Q: The target is a Klebsiella protein from a RelE family toxin-antitoxin system, possibly a single domain of it: MTDITELAQRLKLEVHRAVSDFNPQMNIKTRDLKELVEALASEKRICATWRKTAESTGEKLEKAQETIAFQQGEIKALLSSLESRTVKLPDEVDVLLNHLEDVLPFEVFQLIDAHKWNAVSRLSAAGIKVEQLS

The starting design is a 70-residue minibinder: SREELARQLLENGEEEKSSLRSEFDRRMKRFREEAGPEAEEEVEEAERSLELAMGAISFISVAAARIALQ

Predicted complex (target, then binder):
């Protein structure tokens, strides 16, 4: 750490002085230039590695976001399916009513049918979805 | 509550049967007064019809109460 960072700061000051004096050329030790060139090459390699990592991470994030959106859609569909559940009165109720329609006075049959629909209505008012009978 | 709903459904069934019985009794009293003792076979048929109707009301009320308790 002390050699390359310190070297860069020292050379930065030398460049500043040369520019301030309108001097177009500087003398630099071959060893100092070599260390800078090697440090630049190393830094470029490290930056390329980080760029590759950032691109890979970005692709993983995009795929995760797509998975989350799909899962949210599936959750919404499952919740809708649960809310659409219905129950029905036993088939025997309709069988009984069909028989009684033939054997009871119409007025009496209508009272029984009204009682059935009142019971269905009370269940519905309590939030119990009751399938209509055929 | 589901238990309260079931009780209300059963209670409503009992109220309907009681109302039907009362109306039947009023009509049969009037019918006997008008038709005399020769009406007894027709009264017996009406009583069988009443029993069927009351049984149907009970069946429906119990079925609805069972659904409420599910």
């Amino acid at each position: 750490m002390t050699d390359i960072t310190e070297l860069a700061q020292r050379l930065k000051l030398e460049v500043h002085r040369a520019v301030s004096d309108f001097n177009p050329q500087m003398n630099i030790k071959t060893r100092d230039l070599k260390e800078l060139v090697e440090a630049l090459a190393s830094e470029k390699r490290i930056c390329a590695t980080w760029r590759k990592t950032a691109e890979s991470t970005g692709e993983k994030l995009e795929k995760a976001q797509e998975t989350i959106a799909f899962q949210q859609g599936e959750i919404k569909a499952l919740l809708s399916s649960l809310e659409s559940r219905t129950v029905k009165l036993p088939d025997e109720v309709d069988v009984l009513l069909n028989h009684l329609e033939d054997v009871l006075p119409f007025e009496v049959f209508q009272l029984i049918d009204a009682h059935k629909w009142n019971a269905v209505s009370r269940l519905s008012a309590a939030g119990i979805k009751v399938e209509q009978l055929s | 509550s589901r238990e309260e709903l079931a009780r209300q459904l059963l209670e409503n069934g009992e109220e309907e049967k009681s109302s039907l019985r009362s109306e039947f009794d009023r009509r049969m009293k009037r019918f006997r007064e008008e038709a005399g003792p020769e009406a007894e076979e027709e009264v017996e048929e009406a009583e069988r019809s009443l029993e069927l109707a009351m049984g149907a009301i009970s069946f429906i009320s119990v079925a609805a109460a069972r659904i409420a308790l599910q």

How does it sit?

A: All structures and binding outcomes here are computed, not measured. The binder's second helix lays L52, A53, A56, I57, F59, I60, A63 and I67 along a largely hydrophobic target surface, while S61 hydrogen-bonds to target H115. On its first helix, L5, L9, N12 and E16 meet the target helix running from H115 to A126, and R27 forms a salt bridge with target E107.

Q: The first step combines A53L and A63Q on the second helix. Binder A53 rests against target I112, and A63 against P90. Is the prediction better, worse or a tie?

A: Far worse, with no reliable placement of the binder. Leucine may crowd I112, or polar glutamine may suit P90 poorly. The start remains the incumbent, the best design so far.

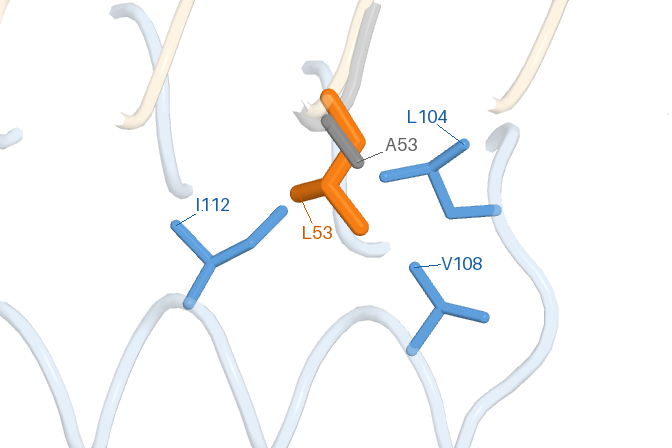
A53L near target L104, V108 and I112, with the old side chain gray, the new one orange and target residues blue. Dashes in these pictures mark polar contacts in a single prediction; some don't hold up in repeat predictions, and the text doesn't count them.

Q: Next come L5I and F59Y. Binder L5 touches target A126, and F59 lies across E92, V93 and L96. How does engagement change?

A: It is predicted to weaken. Both replacements keep those partners, and binder L52 gains target L104, so the contacts don't explain the decline.

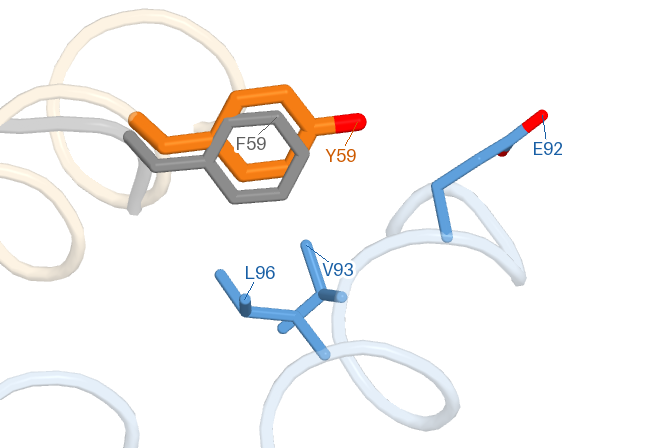
F59Y with target E92, V93 and L96.

Q: A56R replaces an alanine nestled against target L96 and I112. Would dropping it mean missing a better binder?

A: No, predicted binding falls sharply, and the model cannot settle on a complex. A long, charged arginine probably has neither room nor a partner between those hydrophobic residues.

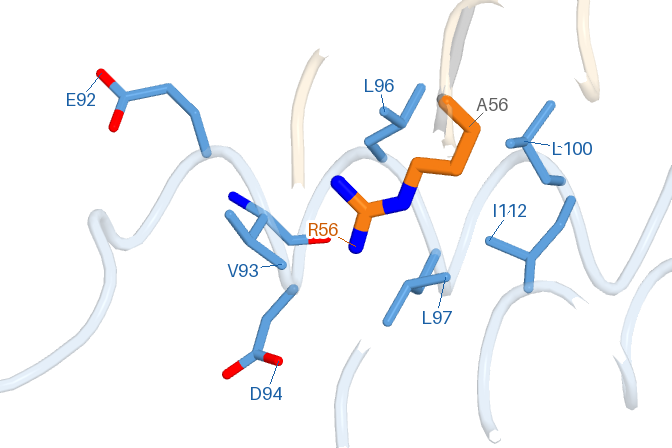
A56R among target residues including L96, L100 and I112.

Q: Now A63I alone, at the binder's contact with target P90. Better, worse or tie?

A: Better in the prediction, making it the new incumbent. I63 still meets P90, and its larger hydrophobic surface plausibly covers the proline ring more fully. That apparently outweighs binder I60 losing target V93 and I67 losing L89.

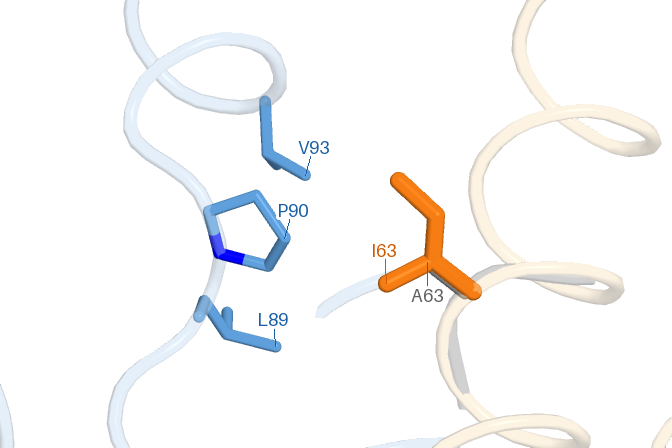
A63I with target L89, P90 and V93.

Q: N12L comes with A68R. Binder N12, on the first helix, leans on target R122, while A68 only grazes L123 and I128. What happens to engagement?

A: Modelled engagement weakens greatly, leaving no trustworthy pose. Leucine removes a polar group beside R122, and arginine brings charge to a hydrophobic patch. Either could be responsible.

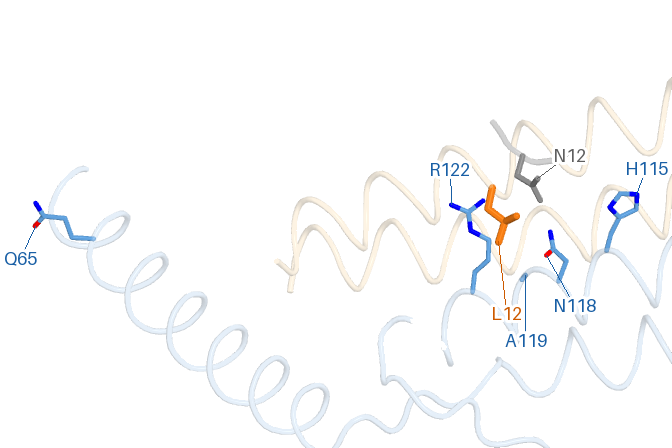
N12L near target H115, N118, A119 and R122.

Q: A64W changes a second-helix alanine that just brushes target A119 and L123. Would skipping it cost us a better binder?

A: No, binding is expected to decline. Tryptophan reaches target L89, K116, A119, L123 and V130 and hydrogen-bonds to the K116 backbone. Despite some gains elsewhere, binder F59 loses E92 and V93, and I67 loses L123. The ring seems to make its contacts at the expense of existing ones.

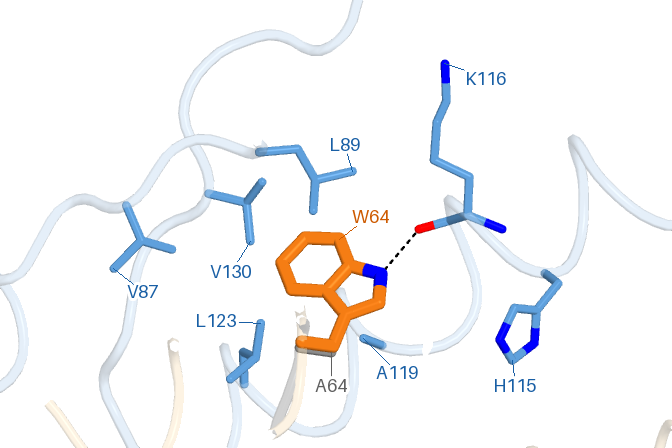
A64W among target residues including L89, K116, A119 and L123.

Q: I67V shortens a residue late in the second helix that touches target V87 and L123. Which way does it go?

A: Worse, by prediction. Valine keeps L123 but loses V87, and the binder shifts, with I60 regaining target V93. Isoleucine's extra carbon probably helps it span V87 and L123.

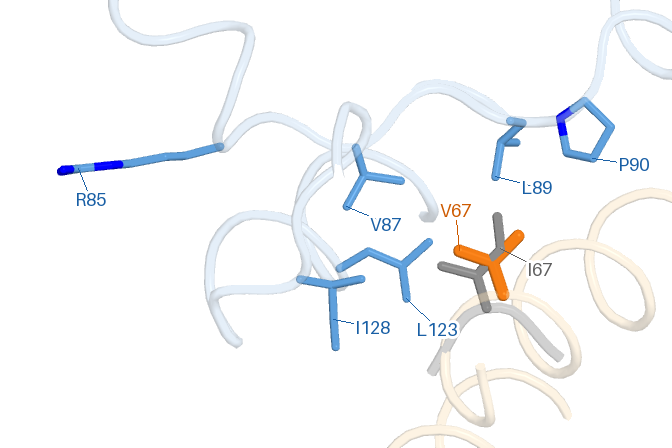
I67V near target V87, L89 and L123.

Q: How does A53W, at the alanine facing target I112, affect engagement?

A: The prediction is much weaker, with no dependable docking. This substitution comes alone, which suggests the space beside I112 is too tight for so large a ring.

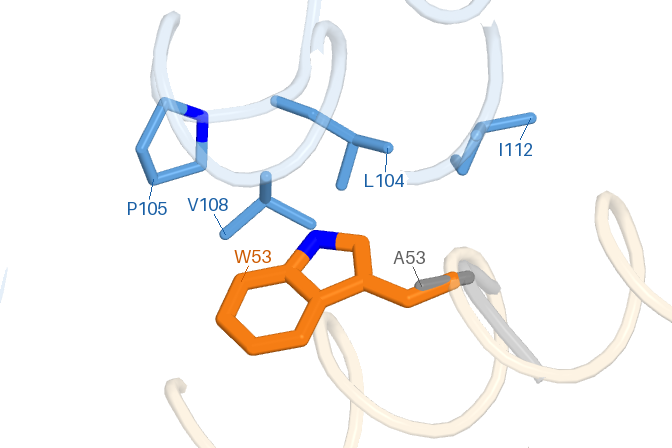
A53W with target L104, P105, V108 and I112.

Q: E23D is paired with I60D. Binder E23 has no lasting target contact, while I60 lies against H115 and K116. Is the pair worth keeping?

A: No, computed binding drops steeply and the placement becomes uncertain. I60D is the likelier cause, since it puts a short, charged group in the middle of the interface, but it isn't tested alone.

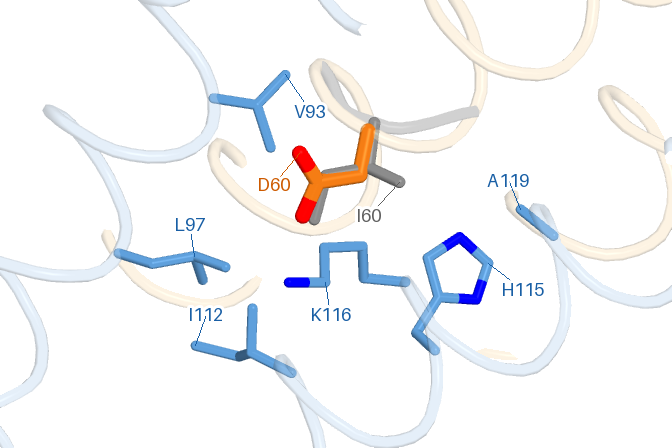
I60D near target V93, I112, H115 and K116.

Q: Take E16S with A68I. Binder E16 touches and hydrogen-bonds to target H115, and A68 skims L123 and I128. Better, worse or tie?

A: Far worse, as modelled. Serine hardly reaches H115, while isoleucine settles against L123. The lost histidine contact or crowding at position 68 could account for it.

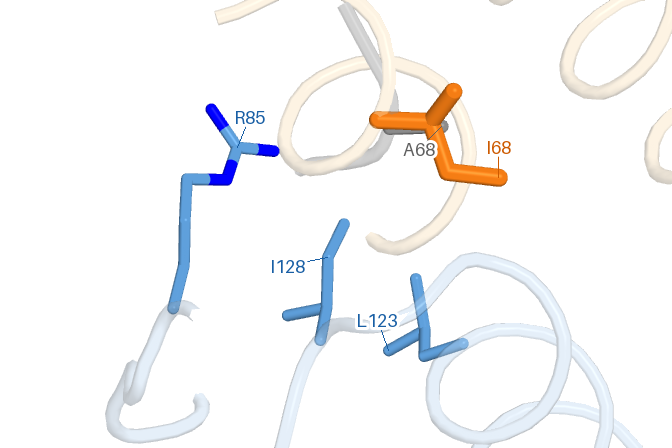
A68I with target R85, L123 and I128.

Q: Then L5Y and F59M. In the incumbent, L5 lightly touches target R122, L123, A126 and I128, and F59 covers E92, V93 and L96. How does engagement respond?

A: It weakens greatly in the prediction. Tyrosine rests on R122 and A126, while methionine retains only L96. Losing the broad aromatic face may matter, though the tyrosine could contribute too.

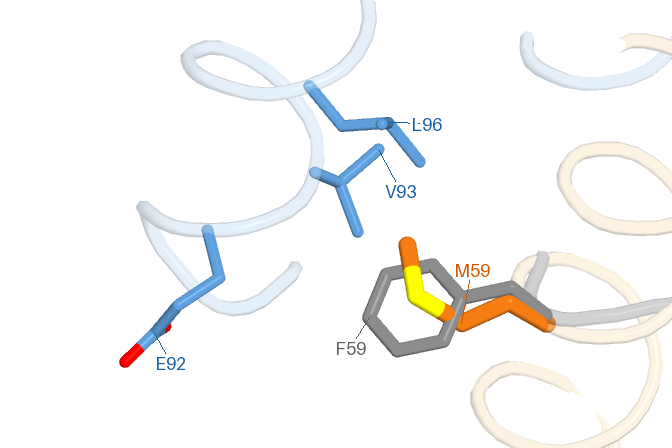
F59M with target E92, V93 and L96.

Q: A53I is another substitution opposite target I112. Would leaving it out forfeit a better binder?

A: No, predicted binding declines, though less than with tryptophan. Isoleucine touches V108 as well as I112, but the binder moves. With the leucine and tryptophan variants, this suggests that a small residue lets the helix sit properly.

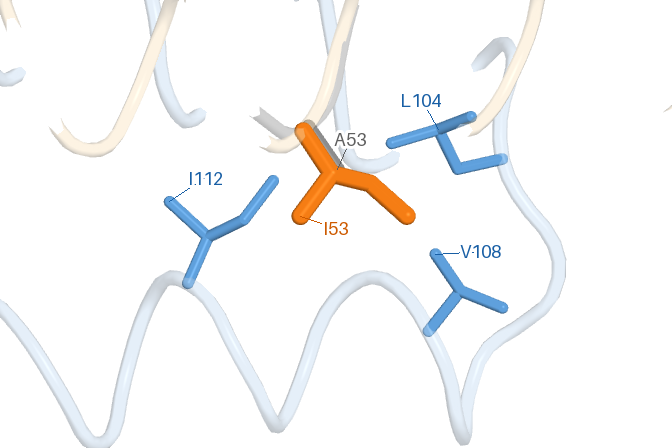
A53I with target L104, V108 and I112.

Q: F31K on the first helix comes with E47R on the second. Neither original residue touches the target consistently. What is the verdict?

A: Better, as computed, and both join A63I in the incumbent. Neither new residue holds a target contact, so the contacts offer no explanation. The binder's more positive charge or an effect on its fold might help, and neither substitution can be credited alone.

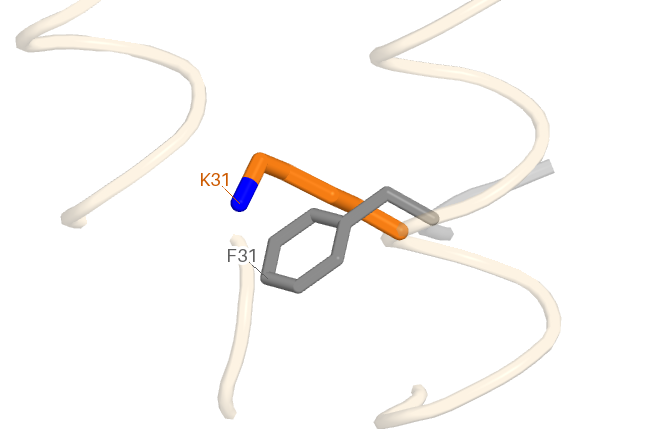
F31K, with no target residue close enough to be drawn.

Q: Binder L52 now rests on target L104. What does L52M do to engagement?

A: It is predicted to stay about the same. Methionine touches both L100 and L104, so this spot seems to accept either hydrophobic side chain. The incumbent keeps leucine.

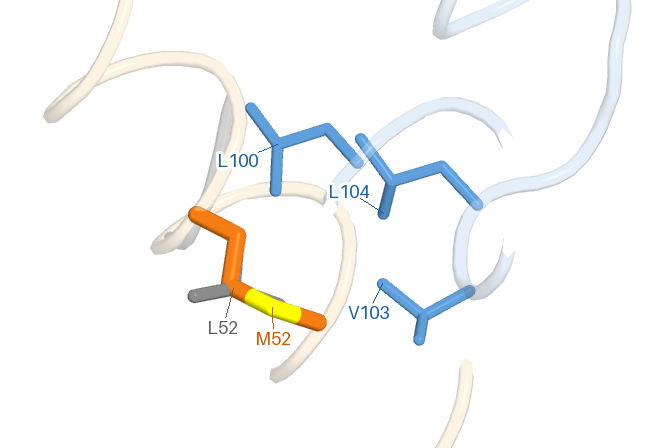
L52M with target L100, V103 and L104.

Q: E16I replaces the glutamate that hydrogen-bonds to target H115. Would dropping this one lose a better binder?

A: No, modelled binding is weaker. Isoleucine touches L111 and H115 but cannot make that bond. Binder I57 gains target I112, yet A53 loses it, L52 loses L104, and N12 loses its hydrogen bond to R122. A branched hydrophobic residue here may disturb the wider fit.

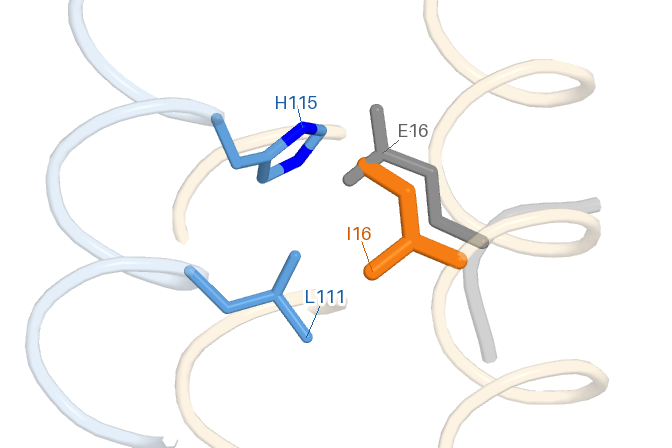
E16I with target L111 and H115.

Q: F59A and I60K change neighbours on the second helix, which cover target E92, V93 and L96, and H115 and K116, respectively. Better, worse or tie?

A: The prediction is far worse, with no convincing bound arrangement. The pair strips away central hydrophobic surface and puts a positive charge near K116, and either might be enough.

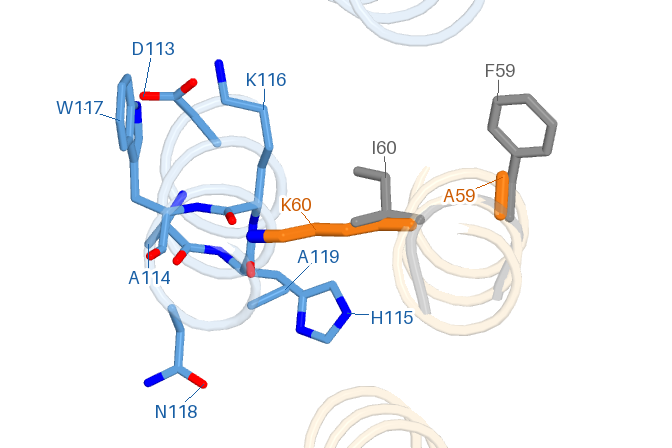
I60K and F59A, with the target stretch from D113 to A119.

Q: Binder I57 lies against target H115 and shares a backbone hydrogen bond with it. How does I57V alter engagement?

A: Expected engagement is essentially unchanged, so isoleucine stays. Valine still touches H115. The hydrogen bonds from binder N12 to R122 and from E16 to H115 also disappear, suggesting that neither is indispensable.

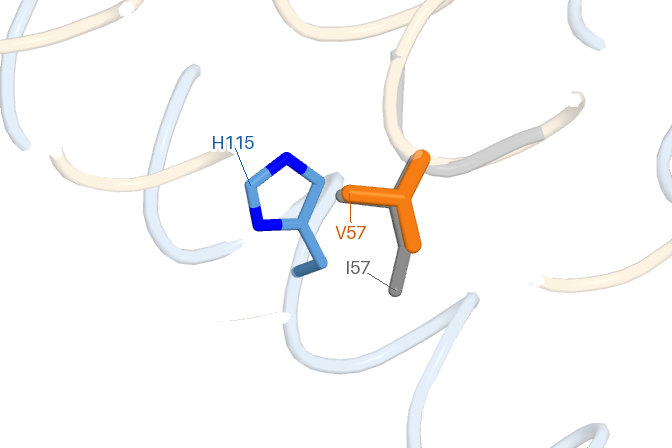
I57V beside target H115.

Q: Consider I63E with I67W. Binder I63 now touches target P90 and V93, and I67 touches V87 and L123. Should the pair be kept?

A: No, predicted binding falls a long way. Glutamate only brushes L89, P90 and V93. Tryptophan keeps L123 but trades V87 for K129, V130, Q132 and L133. Binder R2 leaves the like-charged target R85 and meets I128, while Q70 loses its backbone hydrogen bond to R85. Both substitutions plausibly loosen the hold around V87 and P90.

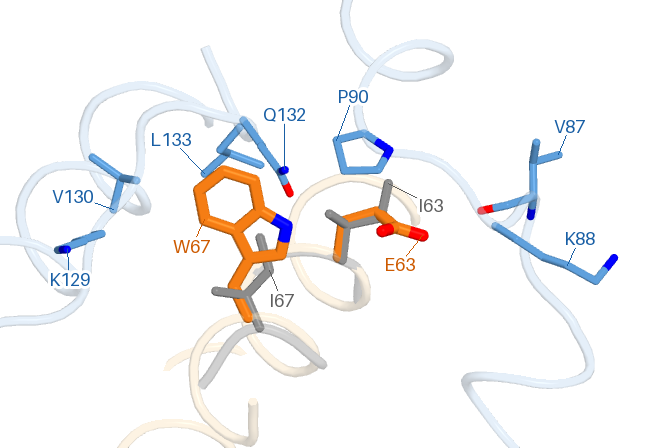
I67W and I63E near target residues including V87, P90 and V130.

Q: And E16N, at the glutamate bonded to target H115? Better, worse or tie?

A: A predicted tie, so glutamate stays. Asparagine keeps the hydrogen bond, which suggests the charge is unnecessary. Given the serine and isoleucine variants, a polar side chain that reaches H115 seems the best fit.

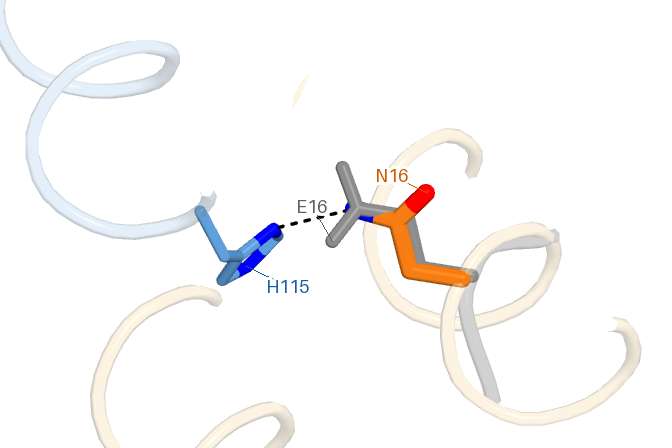
E16N beside target H115.

Q: Which design is best overall?

A: The one carrying F31K, E47R and A63I. It is predicted to bind far better than the start, with a confidently modelled interface: SREELARQLLENGEEEKSSLRSEFDRRMKRKREEAGPEAEEEVEEARRSLELAMGAISFISVIAARIALQ

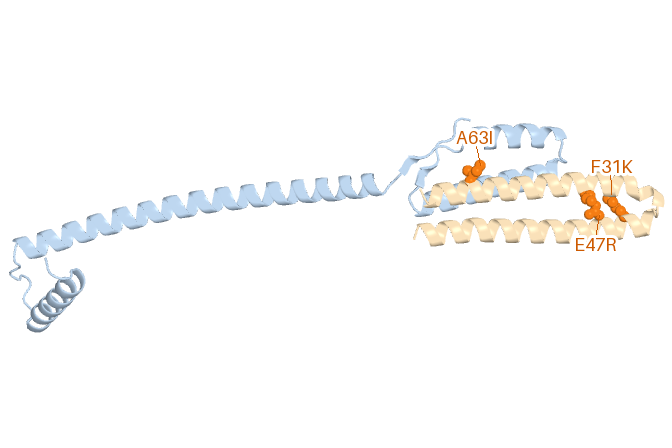
The whole final complex, with the target pale blue, the binder pale orange and side chains that differ from the start as orange spheres.

Q: What does this target want from a binder?

A: The predictions favor a closely fitted hydrophobic face on the second helix. That means alanine at binder positions 53 and 56 against target I112, alanine at 64, and isoleucine at 63 over P90 and V93 and at 67 between V87 and L123. F59 across E92, V93 and L96, and I60 against H115 and K116, also look worth retaining, although they change only in paired substitutions. Position 52 accepts leucine or methionine, and 57 isoleucine or valine.

On the first helix, they favor glutamate or asparagine at 16 beside target H115. The best design also keeps L5 on A126, L9 on A119 and R122, N12 bonded to N118 and R122, and R27 paired with E107, though none is tested alone. Away from the interface, K31 and R47 are favored together.

The predictions argue against bulk at 53, 56 and 64, against charge within the hydrophobic face, and against adding contacts that displace those already there.